The most distinctive residue of this site is an isoleucine: a greasy side chain in a loop whose surroundings are rich in lysine and arginine. A good binder has to cover the grease and answer the positive charge at once. The target is a GIY-YIG domain-containing protein from an unclassified member of the Chloroflexota; the GIY-YIG fold is best known from DNA-cutting enzymes. The binder is a nanobody, a single antibody domain that makes contact largely through three loops, CDR1 to CDR3.

Target sequence: MQFFVYILLNPDNRFYIGQTSDLQLRLQRHNEGKVISTKSRRPWKLVYSEQFDTRSEAISRERQLKRLKSKKALQALVAQ
Starting binder: QVQLVESGGGLVQAGGSLRLSCAASGRTSSIGVMGWFRQAPGKEREFVAAIILSTGTTYYADSVKGRFTISRDNAKNTVYLQMNSLKPEDTAVYYCAASTVDTDQAEIDDFKYWGQGTQVTVSS

Structure prediction before any mutation:
């Protein structure tokens, strides 16, 4: 079972950081307006992801990325 | 098991205000997100607003943004919907809903607990 941490970008240059086991389905749900935190700022595109073997690793990484609190740090990560 | 009870609905003139309340009881420690949905006659139920109970972060449907405010009182296990500048198109049954998802990843389909609804009628 694969687990992903991912970053979405919208047209206003806002980032969203999430965790999922199915990237394509999750992106679809974001853009269908089914995710309450991202519904009003659609559309979203997938700009970055990391793969993990365990959910706990993905959750830990998600928390780490959310703690950055810096648009520049996220932009640098996404650019690599 | 969680029970949700709404109150505060009623009849109000256009331009007026109402404040809805939703009290949660039962296994409330498992609730991560609470919110409001509404259903007008002949229409599908639609999302209105939600709040993440641990952080206080709020989300709104575009149709109510700027007019409605969701808030919480965690000590009372209660959320509120302050509805200002009401319009006839806001007429609906308003449902309180809750999810055990406790992050900004919550989906509309994750809301498993529902109140019985309270009628809001906005007259022109």
């Amino acid at each position: 079972m694969q687990f992903f941490v991912y970053i979405l970008l919208n047209p206003d240059n806002r980032f969203y950081i999430g965790q999922t086991s199915d990237l394509q389905l999750r992106l679809q749900r974001h853009n269908e307006g089914k995710v309450i935190s991202t519904k009003s700022r659609r559309p979203w595109k997938l700009v970055y992801s990391e793969q993990f073997d365990t959910r706990s690793e993905a959750i830990s990484r998600e928390r780490q990325l959310k703690r950055l609190k810096s648009k520049k740090a996220l932009q640098a990560l996404v650019a690599q | 098991q969680v029970q949700l009870v709404e109150s505060g609905g009623g009849l109000v003139q256009a331009g007026g205000s109402l404040r809805l309340s939703c009290a949660a009881s039962g296994r409330t420690s498992s609730i991560g997100v609470m919110g409001w949905f509404r259903q007008a006659p002949g229409k599908e139920r639609e999302f209105v607003a939600a709040i993440i109970l641990s952080t206080g972060t709020t989300y709104y449907a575009d149709s109510v943004k700027g007019r409605f405010t969701i808030s919480r009182d965690n000590a009372k296990n209660t959320v509120y919907l302050q509805m200002n500048s009401l319009k006839p198109e806001d007429t609906a049954v308003y449902y309180c809903a809750a999810s055990t998802v406790d992050t900004d990843q919550a989906e509309i389909d994750d809301f498993k607990y529902w109140g019985q609804g309270t009628q809001v009628t906005v007259s022109s």

Numbers simply count along each chain as shown. The structures and the effects on binding described here are a model's reasonable guesses, computed rather than measured.

The isoleucine is the target's Ile36, in the loop running from Gly33 to Ser40. In the starting design, the binder's Phe47, Tyr59, Ala106 and Phe111 all lie against it. The rest of CDR3 handles polar partners. Asp104 forms a salt bridge with the target's Lys66, and its backbone hydrogen-bonds to Tyr16 and Ser37. Gln105 reaches Gln19, Arg26 and Glu62. Glu107 forms salt bridges with Arg26 and Arg29, and Ile108 pairs with Lys34 through the backbone. This design is the first template; each step edits the template of the moment.

The first step is T100N, in CDR3. Carrying T100N, the complex is predicted to be about as stable as the template. Neither Thr100 nor Asn100 has a steady contact with the target, so a polar-for-polar swap here plausibly changes little. The template stays as it was.

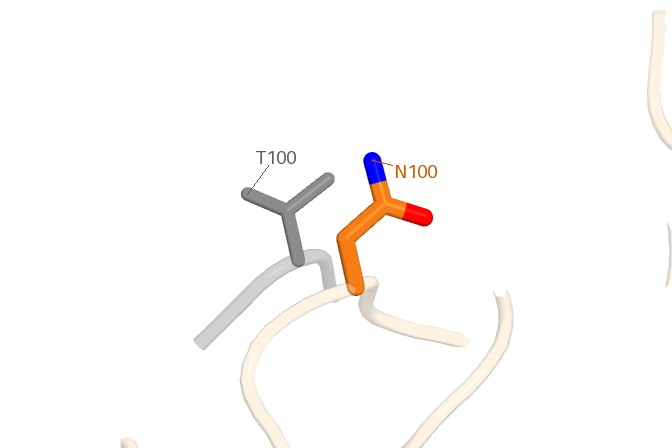
T100N in close-up, with the old side chain gray, the new one orange and target residues blue, though none is near enough to be drawn. Here and below, any dashes link polar atoms that lie close in one sampled model; the text follows the consensus of the predictions, so the two can differ.

The second step is Q105K/I108V/D109Y, all in CDR3. Should it be adopted, the target is predicted to be held far more weakly, so the template stands. Gln105 had bonded to Gln19, Arg26 and Glu62, and Ile108 to Lys34, while Asp109 only grazed Lys34. With the edits, the model no longer settles on a clear placement. One likely factor is charge, since a positive side chain arrives and a negative one leaves beside a positive surface, but the three edits cannot be separated.

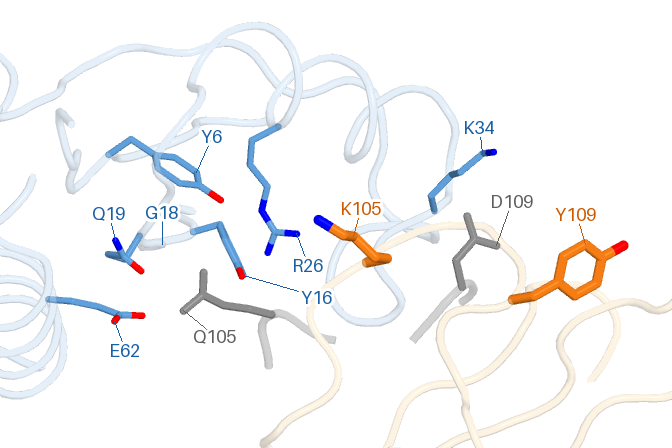
Q105K and D109Y laid onto the earlier design's placement, with the target's Tyr6, Tyr16, Gly18, Gln19, Arg26, Lys34 and Glu62.

The third step is V33I, in CDR1. Binding to the target under V33I is predicted to be improved, and the edit joins the template. Val33 makes only marginal contact with the target's Ile36; Ile33 rests firmly against it. The extra carbon probably gives more greasy surface to bury.

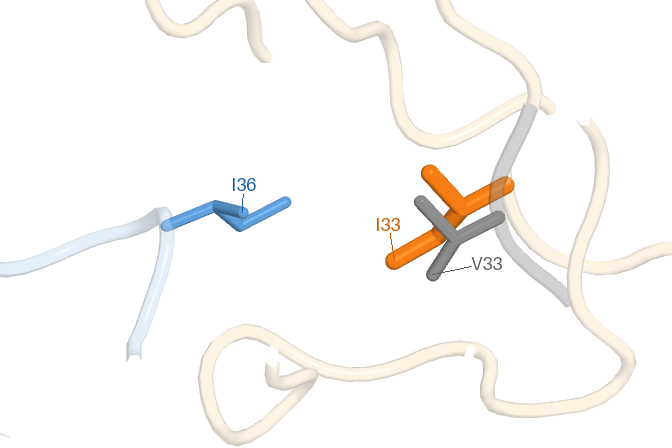
V33I beside the target's Ile36.

Next comes D104S/A106K, in CDR3. D104S/A106K and binding to the target: predicted direction, steeply downward. The template is kept. Asp104 had its salt bridge with Lys66, and Ala106 a backbone pairing with Ile36; the edited binder has no dependable placement. Both edits make the loop more positive against an already positive site, which likely hurts, though their shares are unknown.

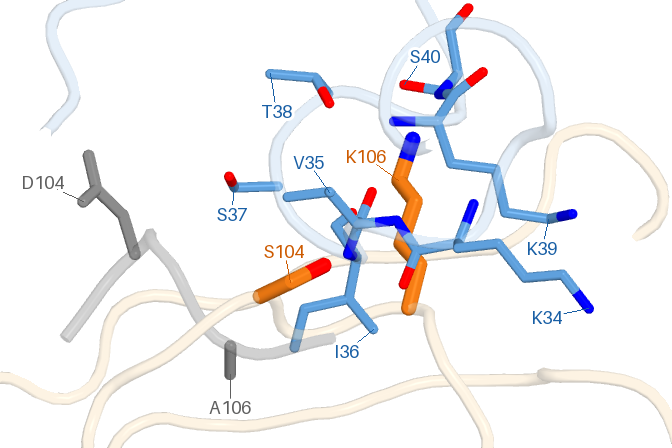
D104S and A106K laid onto the earlier design's placement, near the target's Lys34 to Ser40.

The fifth step is I33V/Y59D/D104Y, which undoes the CDR1 edit and changes CDR2 and CDR3. Carrying it, the complex is predicted to be far less stable than the template, which remains. Tyr59 had covered Ile36 and Ser37, and Asp104 had faced Lys66; neither arrangement can be read with any certainty afterwards. A charged aspartate is presumably a poor cover for Ile36, but the edits came as a set.

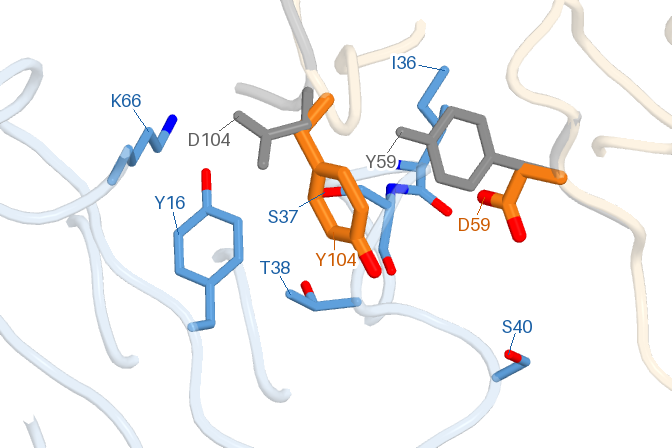
Y59D and D104Y laid onto the earlier design's placement, with the target's Tyr16, Ile36, Ser37, Thr38, Ser40 and Lys66.

The sixth step is Y59K/Q105E. Should it be adopted, the target is expected to be held much more weakly, so nothing is carried forward. Tyr59 gives up its place over Ile36 and Ser37, and Gln105 its bonds to Gln19 and Glu62, with no reliable arrangement in return. Glu105 would probably set a negative charge near the target's own Glu62; whether that or Lys59 matters more is open.

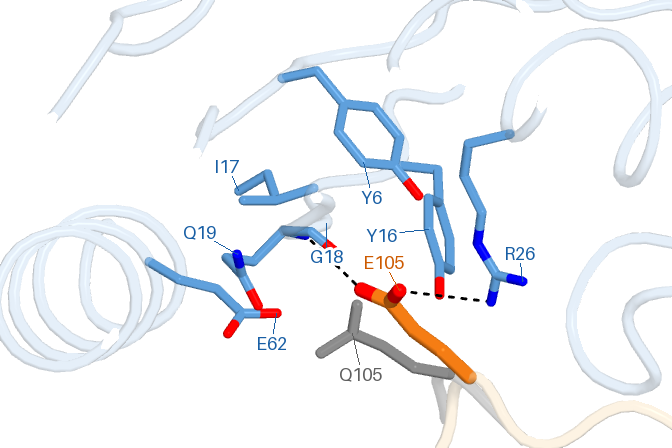
Q105E with the target's Tyr6, Tyr16, Ile17, Gly18, Gln19, Arg26 and Glu62.

The seventh step is Q105E/I108V/F111Y, all in CDR3. Binding to the target under these edits is predicted to be severely impaired, and the template stands. Ile108 had rested on Lys34 and Phe111 on Ile36; now the interface cannot be placed. I108V and F111Y are modest changes, whereas Q105E again brings a charge towards Glu62, a plausible but unproven cause.

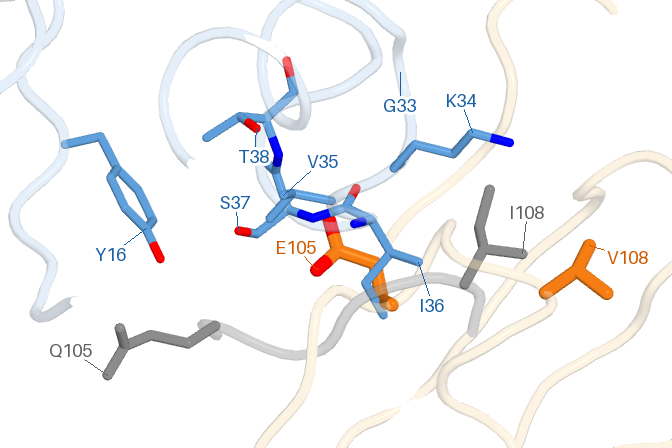
Q105E and I108V laid onto the earlier design's placement, with the target's Tyr16 and its loop from Gly33 to Thr38.

The eighth step is Y59L/D104Y. Y59L/D104Y and binding to the target: computed direction, sharply downward. The template stays. Leu59 is greasy but lacks the ring that covered Ile36 and Ser37, and Tyr104 cannot supply the charge that met Lys66. That missing charge may weigh most, though the pair does not prove it, and the model offers no firm placement to inspect.

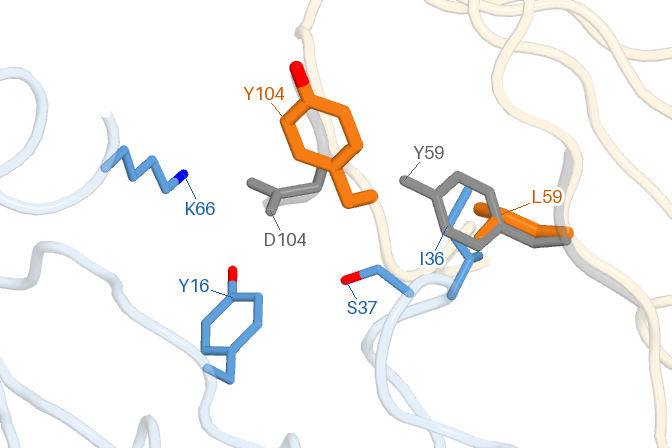
Y59L and D104Y laid onto the earlier design's placement, with the target's Tyr16, Ile36, Ser37 and Lys66.

The ninth step is E107D, a single edit in CDR3. Carrying E107D, the complex is predicted to be less stable than the template, which is kept. Asp107 still forms salt bridges with Arg26 and Arg29, but it touches only Lys34 where Glu107 also lay along Arg29 and Val35. The charge is the same, so the shorter side chain is the likely reason.

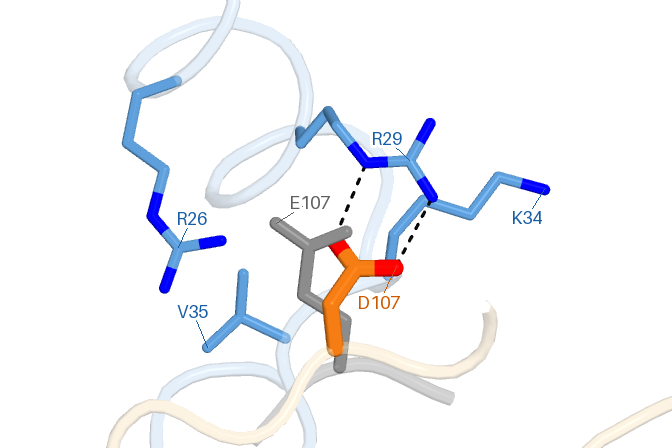
E107D among the target's Arg26, Arg29, Lys34 and Val35.

The tenth step is V101I/I108Y, in CDR3. Should it be adopted, the target is predicted to be held more tightly, and both edits enter the template. Residue 101 has no steady contact before or after. Tyr108 keeps the backbone bond to Lys34 and spreads from Lys34 onto Ile36 and Lys39. Elsewhere, Gln105 regains a contact with Gly18, and the binder's Asp62 loses one with Ser40. The larger aromatic side chain probably helps, but V101I was never tried apart from it.

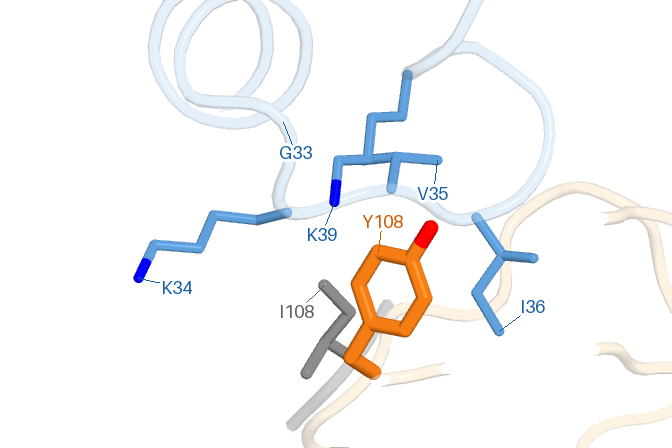
I108Y over the target's Gly33, Lys34, Val35, Ile36 and Lys39.

The eleventh step is E107Q/Y108F. Binding to the target under E107Q/Y108F is predicted to be greatly impaired, so the template remains. Phe108 keeps every contact of Tyr108 and adds Gly33. Gln107 covers the same residues as Glu107 but has only a hydrogen bond to Arg29 in place of two salt bridges. The lost negative charge is the likelier culprit, though Y108F is not cleared.

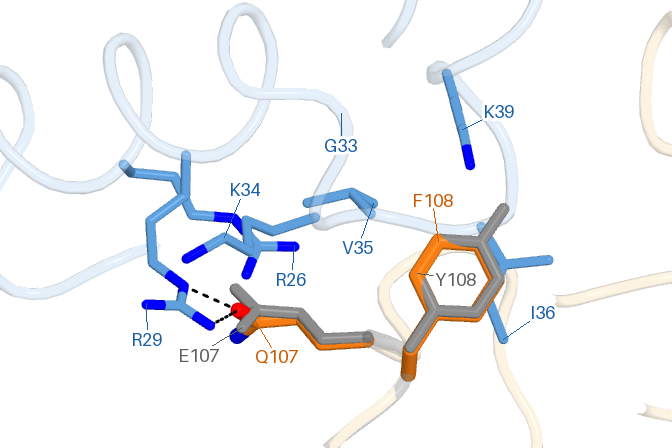
E107Q and Y108F with the target's Arg26, Arg29, Gly33 to Ile36 and Lys39.

The twelfth step is Y59W/Q105W. Y59W/Q105W and binding to the target: predicted direction, strongly downward. The template is unchanged. Tyr59 had covered Ile36 and Ser37, and Gln105 had bonded to Gln19, Arg26 and Glu62; no trustworthy placement survives. Trp105 is bulky and lacks glutamine's amide group, a probable handicap, but the two tryptophans were not tested apart.

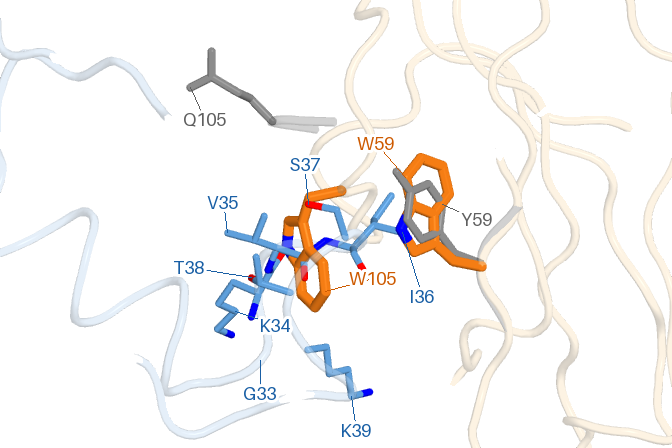
Y59W and Q105W laid onto the earlier design's placement, near the target's Gly33 to Lys39.

The thirteenth step is T55S/S99T/T100N, one edit in CDR2 and two in CDR3. Carrying it, the complex is predicted to be more stable than the template, and all three are carried forward. None of these residues steadily touches the target before or after, and Gln105 even loses its contact with Gly18. The contacts do not explain the gain. T100N alone made no real difference on an earlier template, but that does not settle which edit matters here.

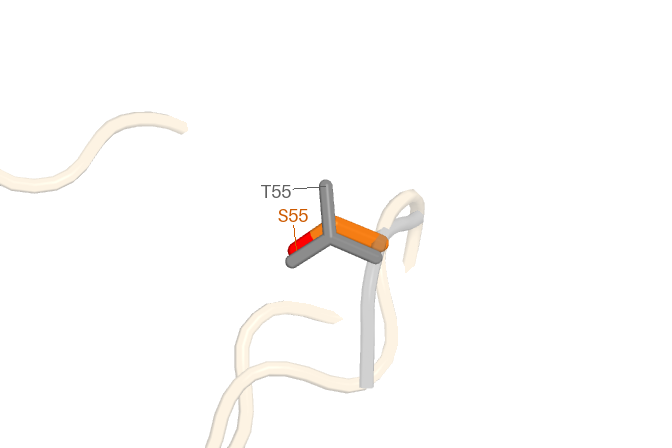
T55S, with no target residue near enough to be drawn.

The fourteenth step is Y59H, alone in CDR2. Should Y59H be adopted, the target is predicted to be held more weakly; the template keeps Tyr59. His59 still lies against Ile36 and Ser37, while Asp104 loses its contact with the side of Tyr16. Histidine's smaller, more polar ring is probably a poorer cover for Ile36.

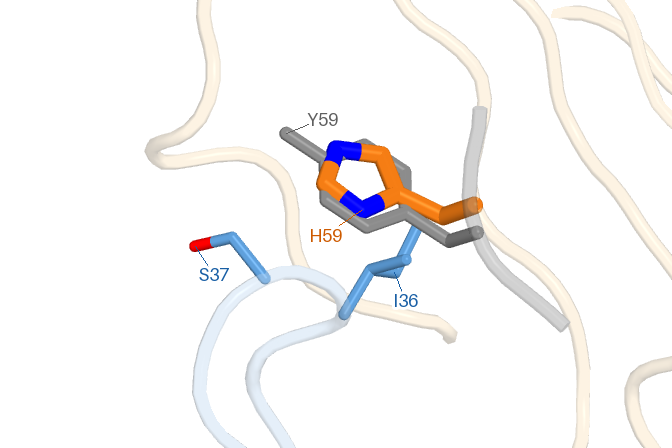
Y59H beside the target's Ile36 and Ser37.

The fifteenth step is D104H/A106I/E107Y, in CDR3. Binding to the target is predicted to be badly impaired, and the template holds. Asp104 had met Lys66, Glu107 had met Arg26 and Arg29, and Ala106 had paired with the backbone of Ile36. The edited loop has no clear arrangement. Removing two acids from a positive site is a likely cause, with A106I's part unknown.

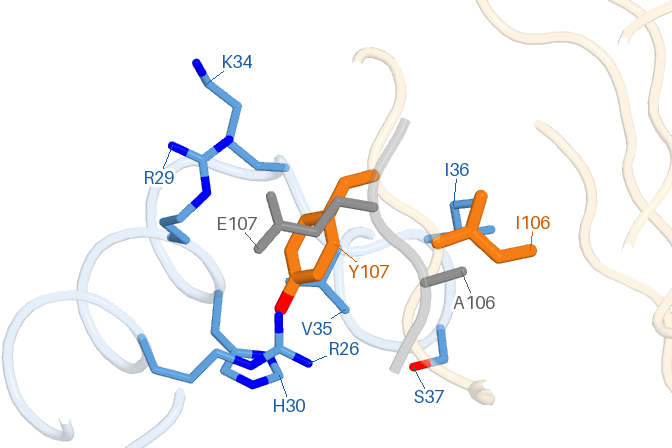
A106I and E107Y laid onto the earlier design's placement, with the target's Arg26, Arg29, His30 and Lys34 to Ser37.

The sixteenth step is Y59H/D104E/E107D. Y59H/D104E/E107D and binding to the target: expected direction, far downward. The template stays. Both acids keep their charge but change length, and the model loses its grip on the interface. Y59H and E107D each weakened predicted binding alone, so altered size at those positions probably contributes; D104E cannot be judged from this set.

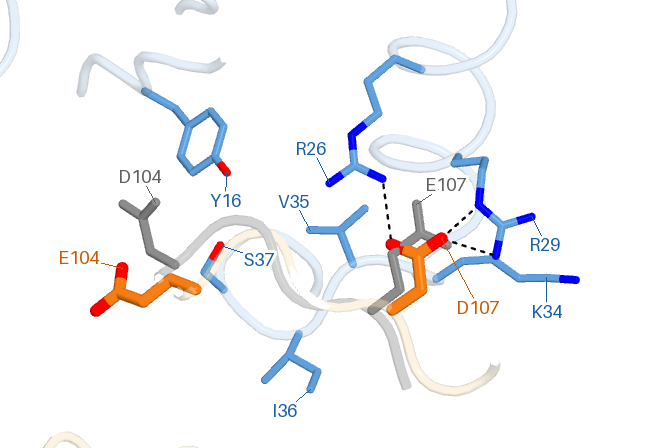
D104E and E107D with the target's Tyr16, Arg26, Arg29 and Lys34 to Ser37.

The seventeenth step is D104L, on its own. Carrying D104L, the complex is predicted to be far less stable than the template, which is retained. Asp104 had a salt bridge with Lys66, contact with Tyr16, and backbone bonds to Tyr16 and Ser37. Leu104 leaves no settled interface. Leucine cannot answer the charge of Lys66, the likely reason.

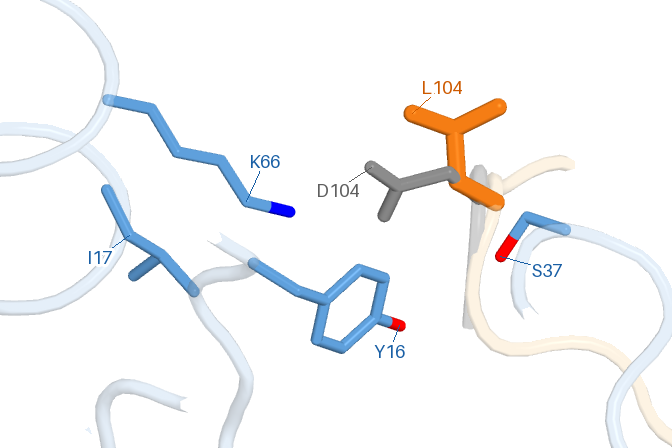
D104L near the target's Tyr16, Ile17, Ser37 and Lys66.

The eighteenth step is D104P, at the same position. Should D104P be adopted, the target is predicted to be held far more weakly, and Asp104 remains in the template. The same contacts are at stake, and again no firm placement emerges. Proline, like leucine, has no charge for Lys66, which probably matters here too.

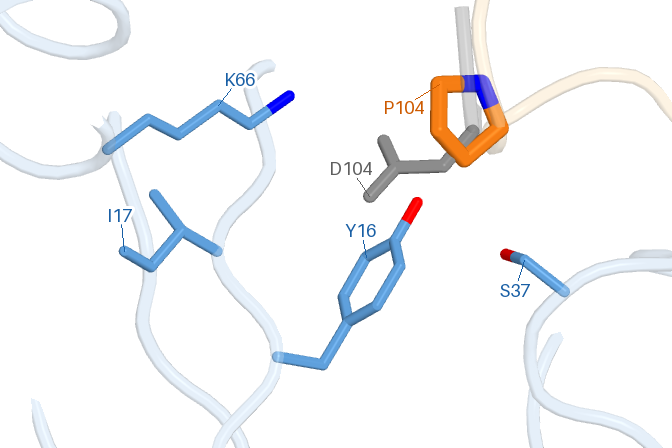
D104P near the target's Tyr16, Ile17, Ser37 and Lys66.

The nineteenth step is E107A/Y108L. Binding to the target under E107A/Y108L is predicted to be heavily impaired, and the template is not changed. Ala107 touches only Val35, with both salt bridges gone, and Leu108 keeps Lys34 and Ile36 but loses Lys39. New contacts from Ile33 to Ile36 and from Lys65 to Ser40 do not compensate. The missing acid is the likely main loss, though the edits are paired.

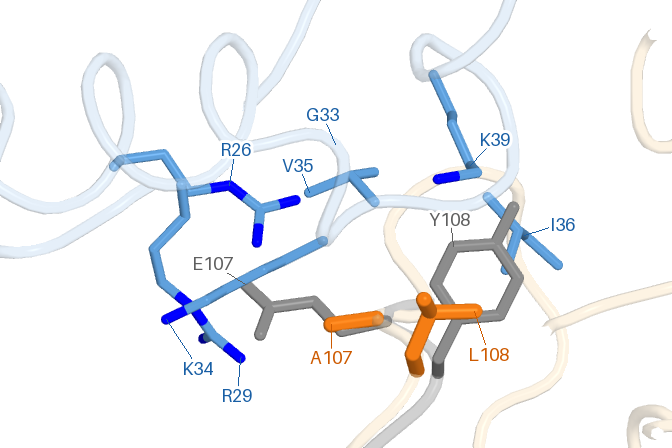
E107A and Y108L with the target's Arg26, Arg29, Gly33 to Ile36 and Lys39.

The best design overall is therefore the template from the thirteenth step, which carries V33I/T55S/S99T/T100N/V101I/I108Y. Its predicted gain over the starting design is large.

Final binder: QVQLVESGGGLVQAGGSLRLSCAASGRTSSIGIMGWFRQAPGKEREFVAAIILSSGTTYYADSVKGRFTISRDNAKNTVYLQMNSLKPEDTAVYYCAATNIDTDQAEYDDFKYWGQGTQVTVSS

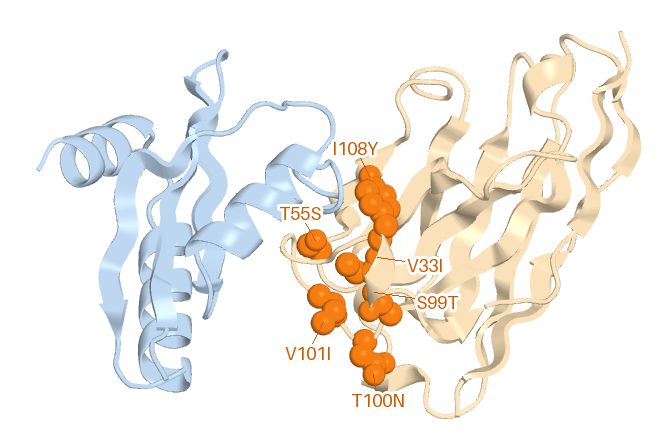
The whole final complex, with the target pale blue, the binder pale orange and the side chains that differ from the start shown as orange spheres.

What does this target want from a binder? The predictions favor an acid at each end of a short CDR3 stretch. Position 104 calls for aspartate facing Lys66: leucine and proline fail there alone, while glutamate remains unsettled. Position 107 calls for glutamate, long enough to lie along Arg29 and Val35 while pairing with Arg26 and Arg29. Aspartate is weaker there, and the neutral replacements all fail, though always in company.

Between them, position 105 seems to need glutamine, neutral and able to hydrogen-bond; lysine, glutamate and tryptophan all fare badly, but never alone. Around Ile36, the predictions favor broad, mostly greasy cover. Tyrosine suits position 59, where histidine alone is weaker, and tyrosine at 108 arrives with a gain shared with V101I. Isoleucine at 33 beats valine when it is introduced, although its contact with Ile36 is not among those listed for the final design. Phe47 and Phe111 complete the cover.

The main things to avoid are losing the acids and adding positive charge: every set that brings in a lysine is predicted to do far worse, though none tests the lysine alone. Residues away from the interface deserve attention too, since T55S/S99T/T100N helps for reasons the contacts do not show.